The starting design is a 77-residue minibinder of three helices, modelled against bacterial ribonuclease HII. All structures here are computed, as is every verdict on whether an edit strengthens, weakens or preserves binding; nothing is measured.

Target sequence: MNIPENLITETALWQSGMRHICGVDEAGRGPLAGPVVAAAVIFEPQFWIEGVTDSKKLTETKRELFFQKILDGSLAYGVGIVSAAEIDRINIRQATLKAMQTAVAALNIAPEYVLIDGNDAPELAFPHETLVKGDSRSFTIAAASIIAKVTRDRMLLALDRDFPAYGFAQHKGYGTAKHIAAIRQFGPCPEHRRSFLGKILFIQIITFFGTHVCVPYPLLMPACKVRTCANRNQQSCFSPLH

Starting design: DSEEEMERIAEELIELREQYLESYDEDHAKNKKIFERVIEILEGFDPSGFSEEDIEEFEELLEEAKEFYEEQYEENQ

Predicted complex (target, then binder):
């Protein structure tokens, strides 16, 4: 069997004499509701699970299967969770870094090196590096991405039971049309990230003015109220939201 | 005239939104200034030329913007 493509980084670290390589990833930076969740995981050198990749490329059934295999096969794992209320206090960037620190701190084995998905890293007491698209390039980061995603998804299913009006079981807190409509109709619930509602407010304000004027495409709201635009020589009014 | 003012406002709000999307997750002080400018634009706009329904919508949007600002930047230090 050849070395899997997503073990190249880990293999180089093992060959340098390091054993306990930790992968870190988060889930839930973008949603309008619920926590951000980070996970940290360590495996034995040369351990891997075929098919483990970016959690977003896996079906829900495969993510749950791999979640169990990852937990069973890991030497250690940790989870860090930062609530919507804390995200509002310190912002999503700091909340994500805090979740990653908490996940690493929860490990019962000290990592010798930490691989972190993305381009931003928390302060850690251990040698570390970031890998852009690391969940596609590192088995260990991909495993962390699955732990974070499954953990967060289960929390959003629980949230759906507590607040059934918003559709959390389906959209996991992301800003779908259904989710936004529910926020407008019922107001935010306690688990909404109130600081994120500024995005929705901006769209509402720009749409009001866009209803009464047609401006060049790059400057318009994603959803155009066509009465104004139909009376002008314009290519388009708005881009879609998101 | 009033259509030119509306276009200028829409263009500035779009620019402010782009700044906000770049900073919203890490620069609280910048976000505060962006929303101060949004409120200033709304408070300076005279909606009296619109229908009663549009005036009500505008006033609700202005109140929502002020409530959001107070919640995010005056109570959540």
């Amino acid at each position: 069997m050849n070395i899997p493509e997503n073990l190249i980084t880990e293999t180089a670290l093992w060959q340098s004499g390091m054993r306990h390589i930790c992968g870190v990833d988060e889930a839930g930076r973008g949603p309008l509701a619920g926590p951000v969740v980070a996970a940290a995981v360590i495996f034995e050198p040369q351990f891997w699970i075929e098919g483990v990749t970016d959690s977003k490329k896996l079906t829900e059934t495969k993510r749950e299967l791999f979640f169990q295999k990852i937990l069973d096969g890991s030497l250690a794992y940790g989870v860090g969770i930062v609530s919507a209320a804390e995200i509002d206090r310190i912002n999503i960037r700091q909340a994500t870094l805090k979740a990653m620190q908490t996940a690493v701190a929860a490990l019962n084995i000290a990592p010798e090196y930490v691989l972190i998905d993305g381009n931003d890293a928390p302060e850690l007491a251990f040698p570390h590096e970031t890998l852009v698209k690391g969940d596609s390039r590192s088995f260990t980061i991909a495993a962390a991405s699955i732990i974070a995603k499954v953990t967060r998804d289960r929390m959003l299913l629980a949230l759906d039971r507590d607040f059934p009006a918003y559709g959390f079981a389906q959209h996991k807190g992301y800003g779908t049309a259904k989710h936004i409509a529910a926020i407008r109709q019922f107001g935010p619930c306690p688990e909404h990230r109130r600081s994120f509602l500024g995005k929705i407010l901006f769209i509402q304000i720009i749409t009001f003015f866009g209803t009464h004027v047609c401006v060049p495409y790059p400057l318009l709201m994603p959803a155009c109220k066509v009465r104004t635009c139909a009376n002008r020589n314009q290519q388009s009014c708005f881009s879609p939201l998101h | 005239d009033s259509e030119e003012e509306m276009e200028r406002i829409a263009e500035e709000l779009i620019e402010l939104r782009e700044q906000y999307l770049e900073s919203y997750d890490e620069d609280h002080a910048k976000n505060k200034k962006i929303f101060e400018r949004v409120i200033e634009i709304l408070e300076g706009f005279d909606p009296s030329g619109f229908s009663e329904e549009d005036i009500e919508e505008f006033e609700e949007l202005l109140e929502e913007a002020k409530e959001f600002y107070e919640e995010q930047y005056e109570e959540n230090q």

The binder's helices gather around a largely hydrophobic helical stretch of the target. Binder L16, R17, Y20, I34, F35 and V38 surround target F202, while M6, I9, L13, L42 and F45 meet target F209. At the edges, binder D25 forms a salt bridge with target R29, and binder E71 with target R194. Each trial edits the binder and is compared with the parent, the best design up to that point.

Trial 1 makes R17->V in helix 1, and predicted binding gets worse. Valine still touches target F202 and I206, as arginine does, but nearby binder L13 loses target I206 and L16 loses target F202. Arginine's long hydrocarbon stem may support packing that a short, branched side chain cannot.

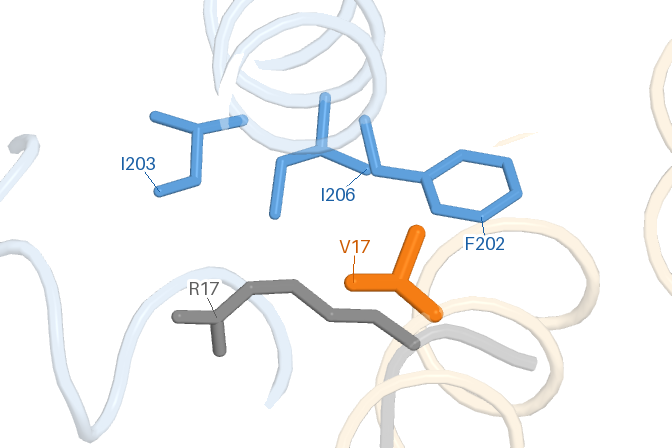
R17->V beside target F202, I203 and I206, with the old side chain gray, the new one orange and target residues blue. Here and below, any dashes link polar atoms that lie close in one sampled model; the text goes by what most predictions agree on, which may be fewer bonds.

Trial 2 combines F45->M, in the loop after helix 2, with E71->Q in helix 3, and the computed advantage goes to the parent. Methionine keeps the phenylalanine's contact with target F209, but has no ring to offer. Glutamine replaces the salt bridge to target R194 with a neutral hydrogen bond. Either change could be responsible.

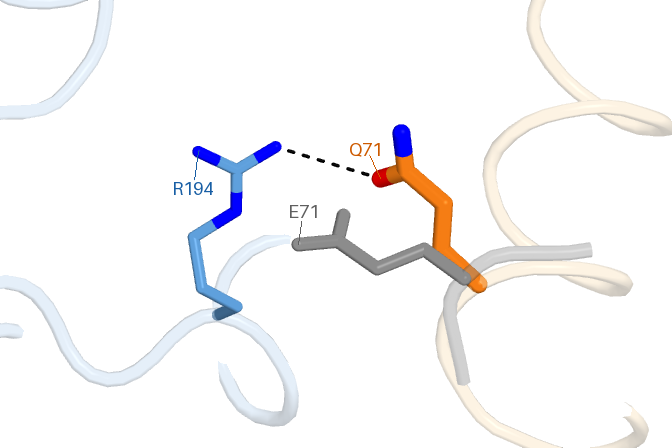
E71->Q beside target R194.

Trial 3 pairs L13->V in helix 1 with F50->W in the loop before helix 3, a large predicted loss for binding. In the parent, L13 lies against target I205, I206 and F209, and F50 against target H212. The variant cannot be placed reliably on the target. Valine might leave a gap or tryptophan might crowd its neighbors, but the trial cannot distinguish these.

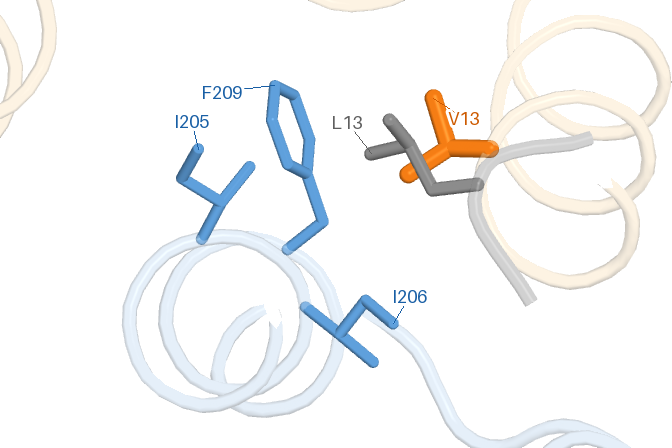
L13->V with target I205, I206 and F209, the variant laid onto the parent's pose.

Trial 4 makes F35->W in helix 2, which is predicted to favor complex formation. Phenylalanine touches target G198 and F202; tryptophan keeps both and also reaches L201 and I205. Glycine leaves room on a helix surface, and the larger ring plausibly fills it better. Binder R17 also gains contact with target I203 and a hydrogen bond to Y217. W35 is carried forward.

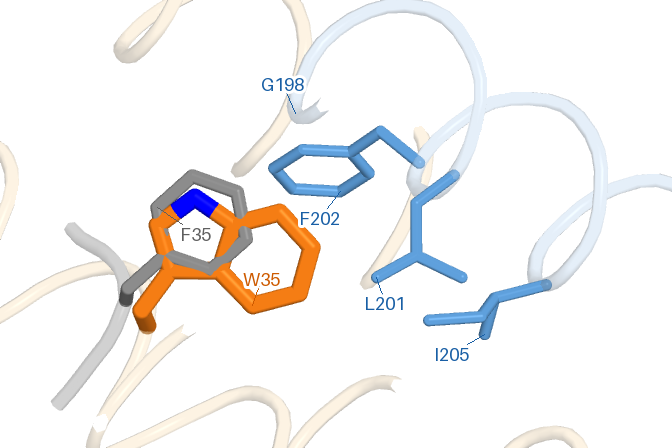
F35->W among target G198, L201, F202 and I205.

Trial 5 makes D25->E in the loop after helix 1, and modelled binding gets much worse. In this parent, the aspartate only grazes target N91 and I92, yet with glutamate no dependable pose emerges. Such faint contacts do not explain so large an effect.

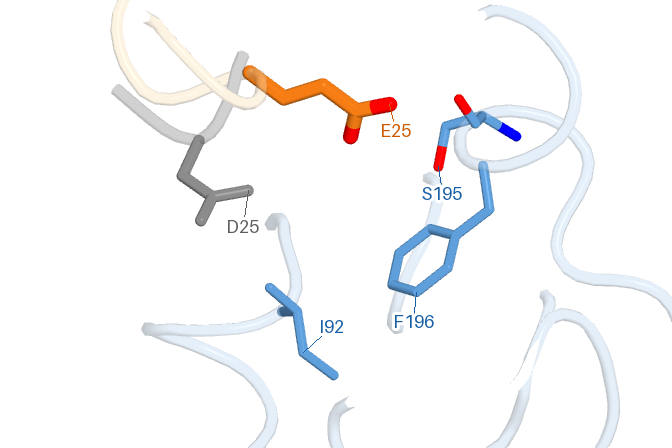
D25->E with target I92, S195 and F196, the variant laid onto the parent's pose.

Trial 6 sets Q72->E, in helix 3, against the parent, and the prediction favors the parent. Both side chains rest on target S195, but neighboring binder E71 loses its packing against target R194. Placing a second negative charge beside E71 may unsettle that side chain.

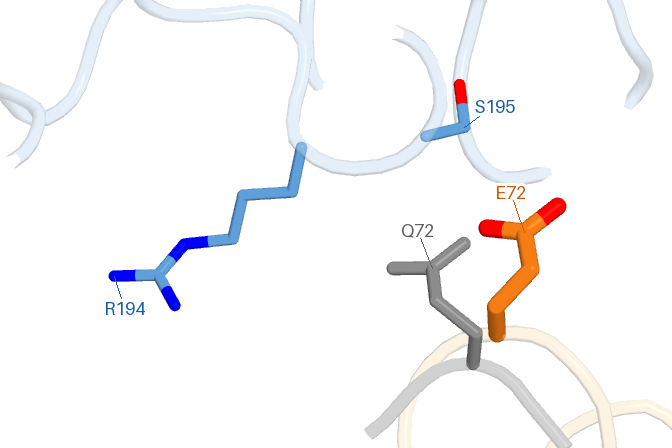
Q72->E near target R194 and S195.

Trial 7 joins I14->Q in helix 1 to E71->R in helix 3, a computed loss for binding. Isoleucine sits against target I206, V215 and Y217, whereas polar glutamine only brushes I206. Arginine at 71 puts a positive charge next to target R194 where there was a salt bridge. Both look unfavorable, though their shares of the loss are unknown.

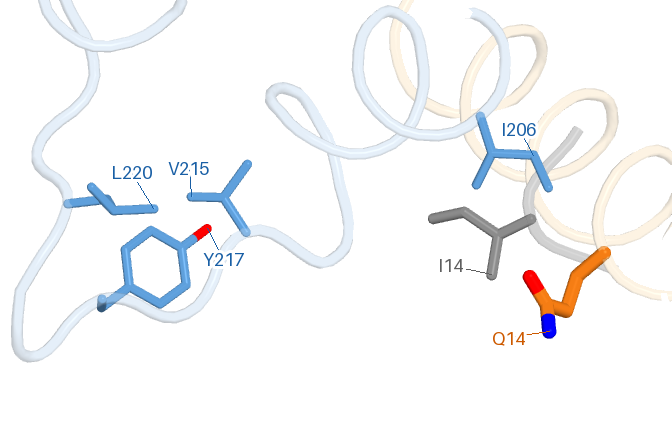
I14->Q with target I206, V215, Y217 and L220.

Trial 8 makes L16->Y in helix 1, which is expected to strongly disfavor complex formation. Leucine presses against target F202, but tyrosine finds no lasting contact. The pose shifts, with binder I14 and R17 losing target Y217 and M6 losing target H212. The bigger, hydroxyl-bearing ring probably does not fit the leucine's space.

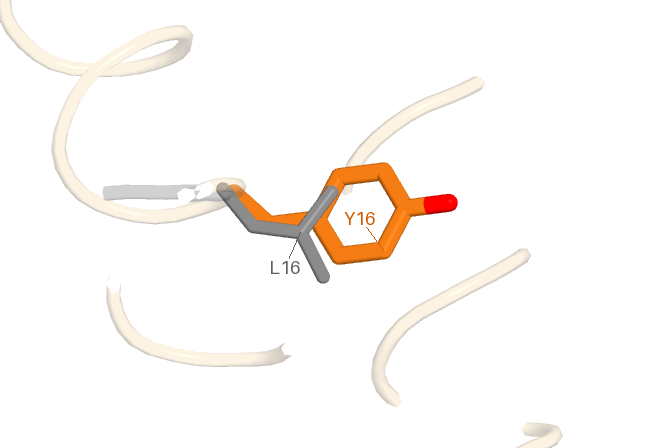
L16->Y, with the parent binder laid onto the new pose and no target residue close enough to draw.

Trial 9 makes E3->Q and E7->R near the start of helix 1, and predicted binding stays about where it was. Position 3 trades contact with target F238 for a hydrogen bond to the backbone of target H212, while position 7 loosens its contact with target V213. This end seems tolerant, unless the effects cancel. The parent is kept.

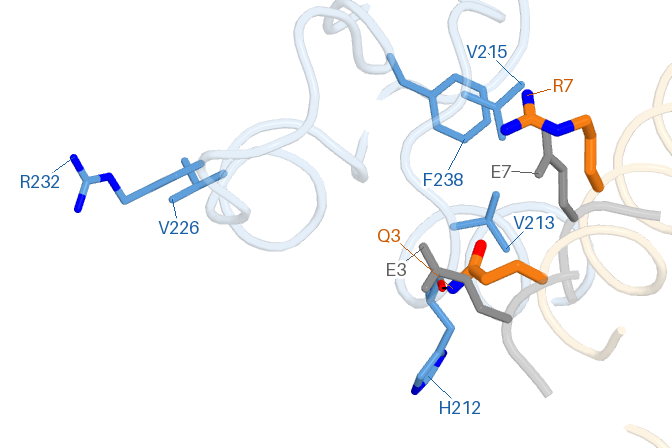
E3->Q and E7->R with target H212, V213, V215, V226, R232 and F238.

Trial 10 compares Y24->F, at the end of helix 1, with the parent, and the variant has a large computed advantage. Both rings lie against target S195, F196 and K199. Phenylalanine gives up tyrosine's hydrogen bonds to the backbone of S195 and F196, while binder D25 gains a backbone-to-backbone hydrogen bond with target R93. Removing the hydroxyl may let the ring and adjoining loop settle better: a hydrogen bond does not always repay the cost of taking a polar group out of water. F24 joins W35 in the parent.

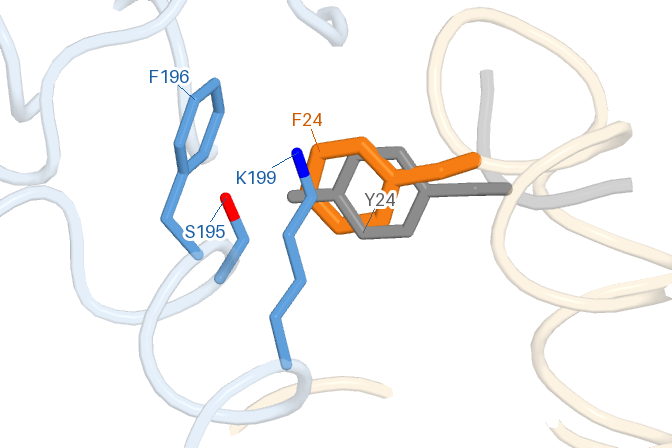
Y24->F against target S195, F196 and K199.

Trial 11 combines E18->M in helix 1 with D25->E, a predicted loss for binding. E18 only skims target Y217, and methionine holds no stable contact. D25 now has a salt bridge to target R29, packing against I92 and the backbone bond to R93. Glutamate keeps the first two but exchanges the last for a backbone hydrogen bond involving target N91. Together with trial 5, this suggests that length matters at 25, although M18 may contribute here.

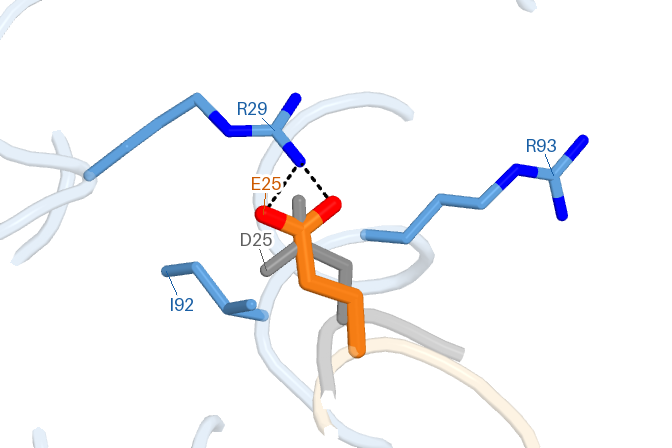
D25->E with target R29, I92 and R93.

Trial 12 makes R17->T, and the model finds complex formation strongly disfavored. Arginine spans target F202, I203 and I206; threonine misses I203, and binder L13 and I14 both lose target I206. Like valine, threonine is short and branches close to the backbone, which reinforces the inference that this position needs reach.

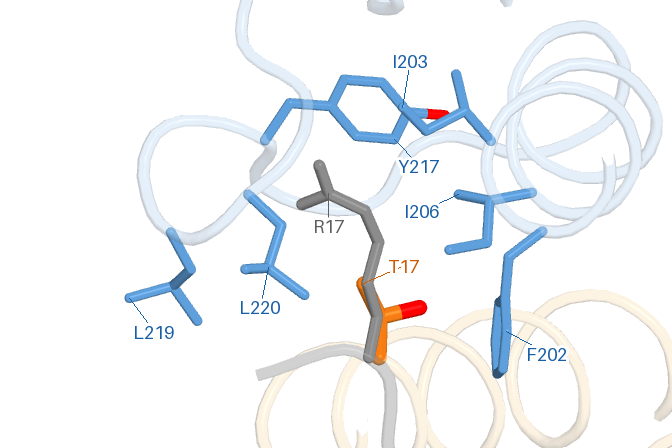
R17->T with target F202, I203, I206, Y217, L219 and L220.

Trial 13 pairs E26->D, in the loop after helix 1, with F45->W, and predicted binding gets better. Aspartate preserves glutamate's packing and salt bridge with target R93. Tryptophan keeps the contact with target F209 and extends to F208. The wider aromatic contact is an attractive explanation, but neither edit is tested alone. Both are carried forward.

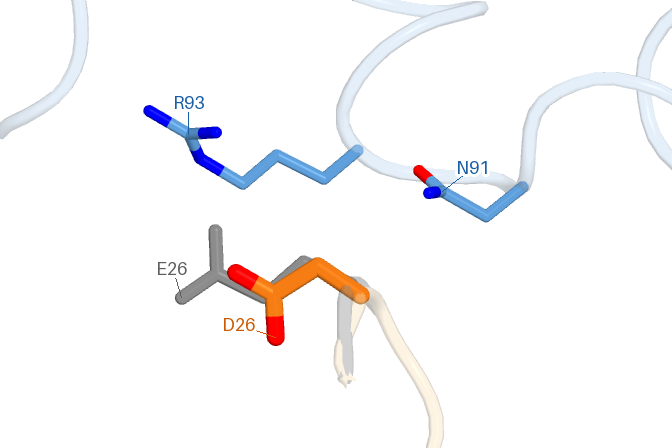
E26->D beside target N91 and R93.

Trial 14 weighs D25->Y against the parent, and the parent has a large predicted advantage. Tyrosine still touches target I92, but the salt bridge to target R29 and the backbone bond to R93 disappear, as does binder D26's salt bridge to R93. A bulky, neutral ring appears ill suited to a loop facing these arginines.

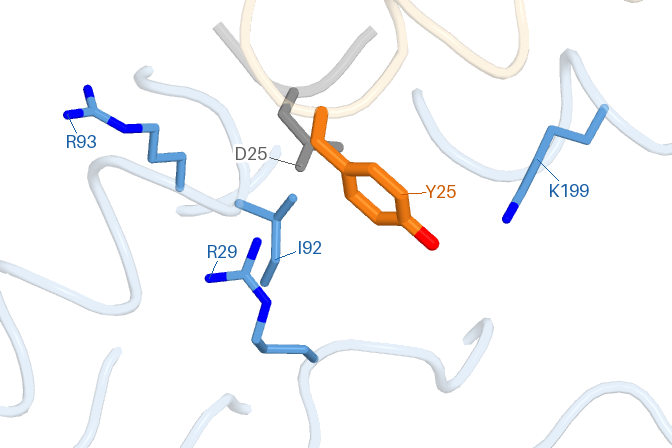
D25->Y with target R29, I92, R93 and K199.

Trial 15 makes F24->Q and W35->L together, a large computed loss for binding. The parent's F24 covers target S195, F196 and K199, and its W35 covers target G198, L201, F202 and I205. With both rings gone, the variant has no trustworthy pose. Lost nonpolar surface is a likely cause, though it cannot be assigned to one position.

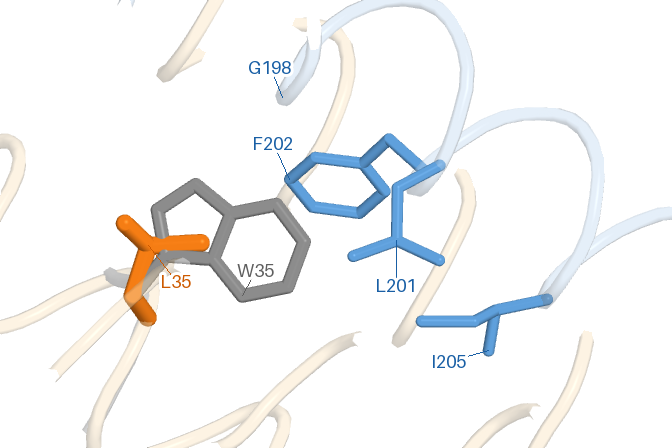
W35->L with target G198, L201, F202 and I205, the variant laid onto the parent's pose.

The best design overall comes from trial 13 and carries Y24->F, E26->D, F35->W and F45->W. It is predicted to bind far better than the starting design, and its interface is modelled with confidence.

Final design: DSEEEMERIAEELIELREQYLESFDDDHAKNKKIWERVIEILEGWDPSGFSEEDIEEFEELLEEAKEFYEEQYEENQ

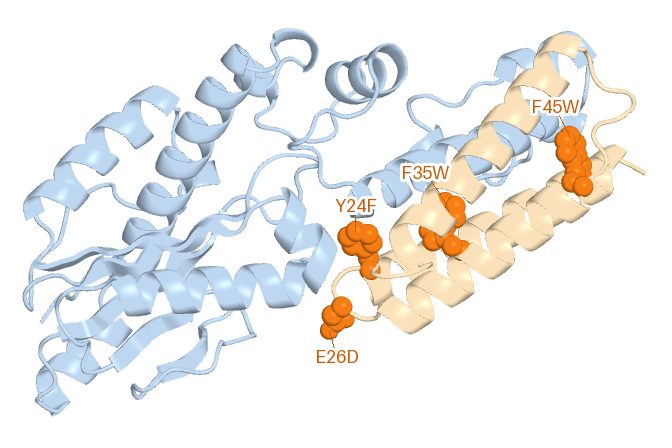
The final complex, with the target pale blue, the binder pale orange and side chains that differ from the start as orange spheres.

The predictions favor a binder that closely wraps the target's hydrophobic helical surface, especially F202, I205, I206 and F209. They favor tryptophan at binder position 35, over target G198 and L201, and phenylalanine at 24, against target F196. Position 17 suits a long side chain such as arginine, and 16 suits leucine. With less certainty, because the evidence comes from paired edits, they support L13, I14 and a large aromatic residue at 45 beside target F208 and F209.

At the rim, the predictions favor acids facing the target's arginines: D25 for R29 and, more tentatively, D26 for R93 and E71 for R194. They argue against short, branched residues at 17, tyrosine at 16, glutamate or tyrosine at 25, an extra acid at 72, and probably a positive charge at 71. Added bulk is favored where the target leaves room for it, and elsewhere even keeping the same charge does not guarantee the same fit.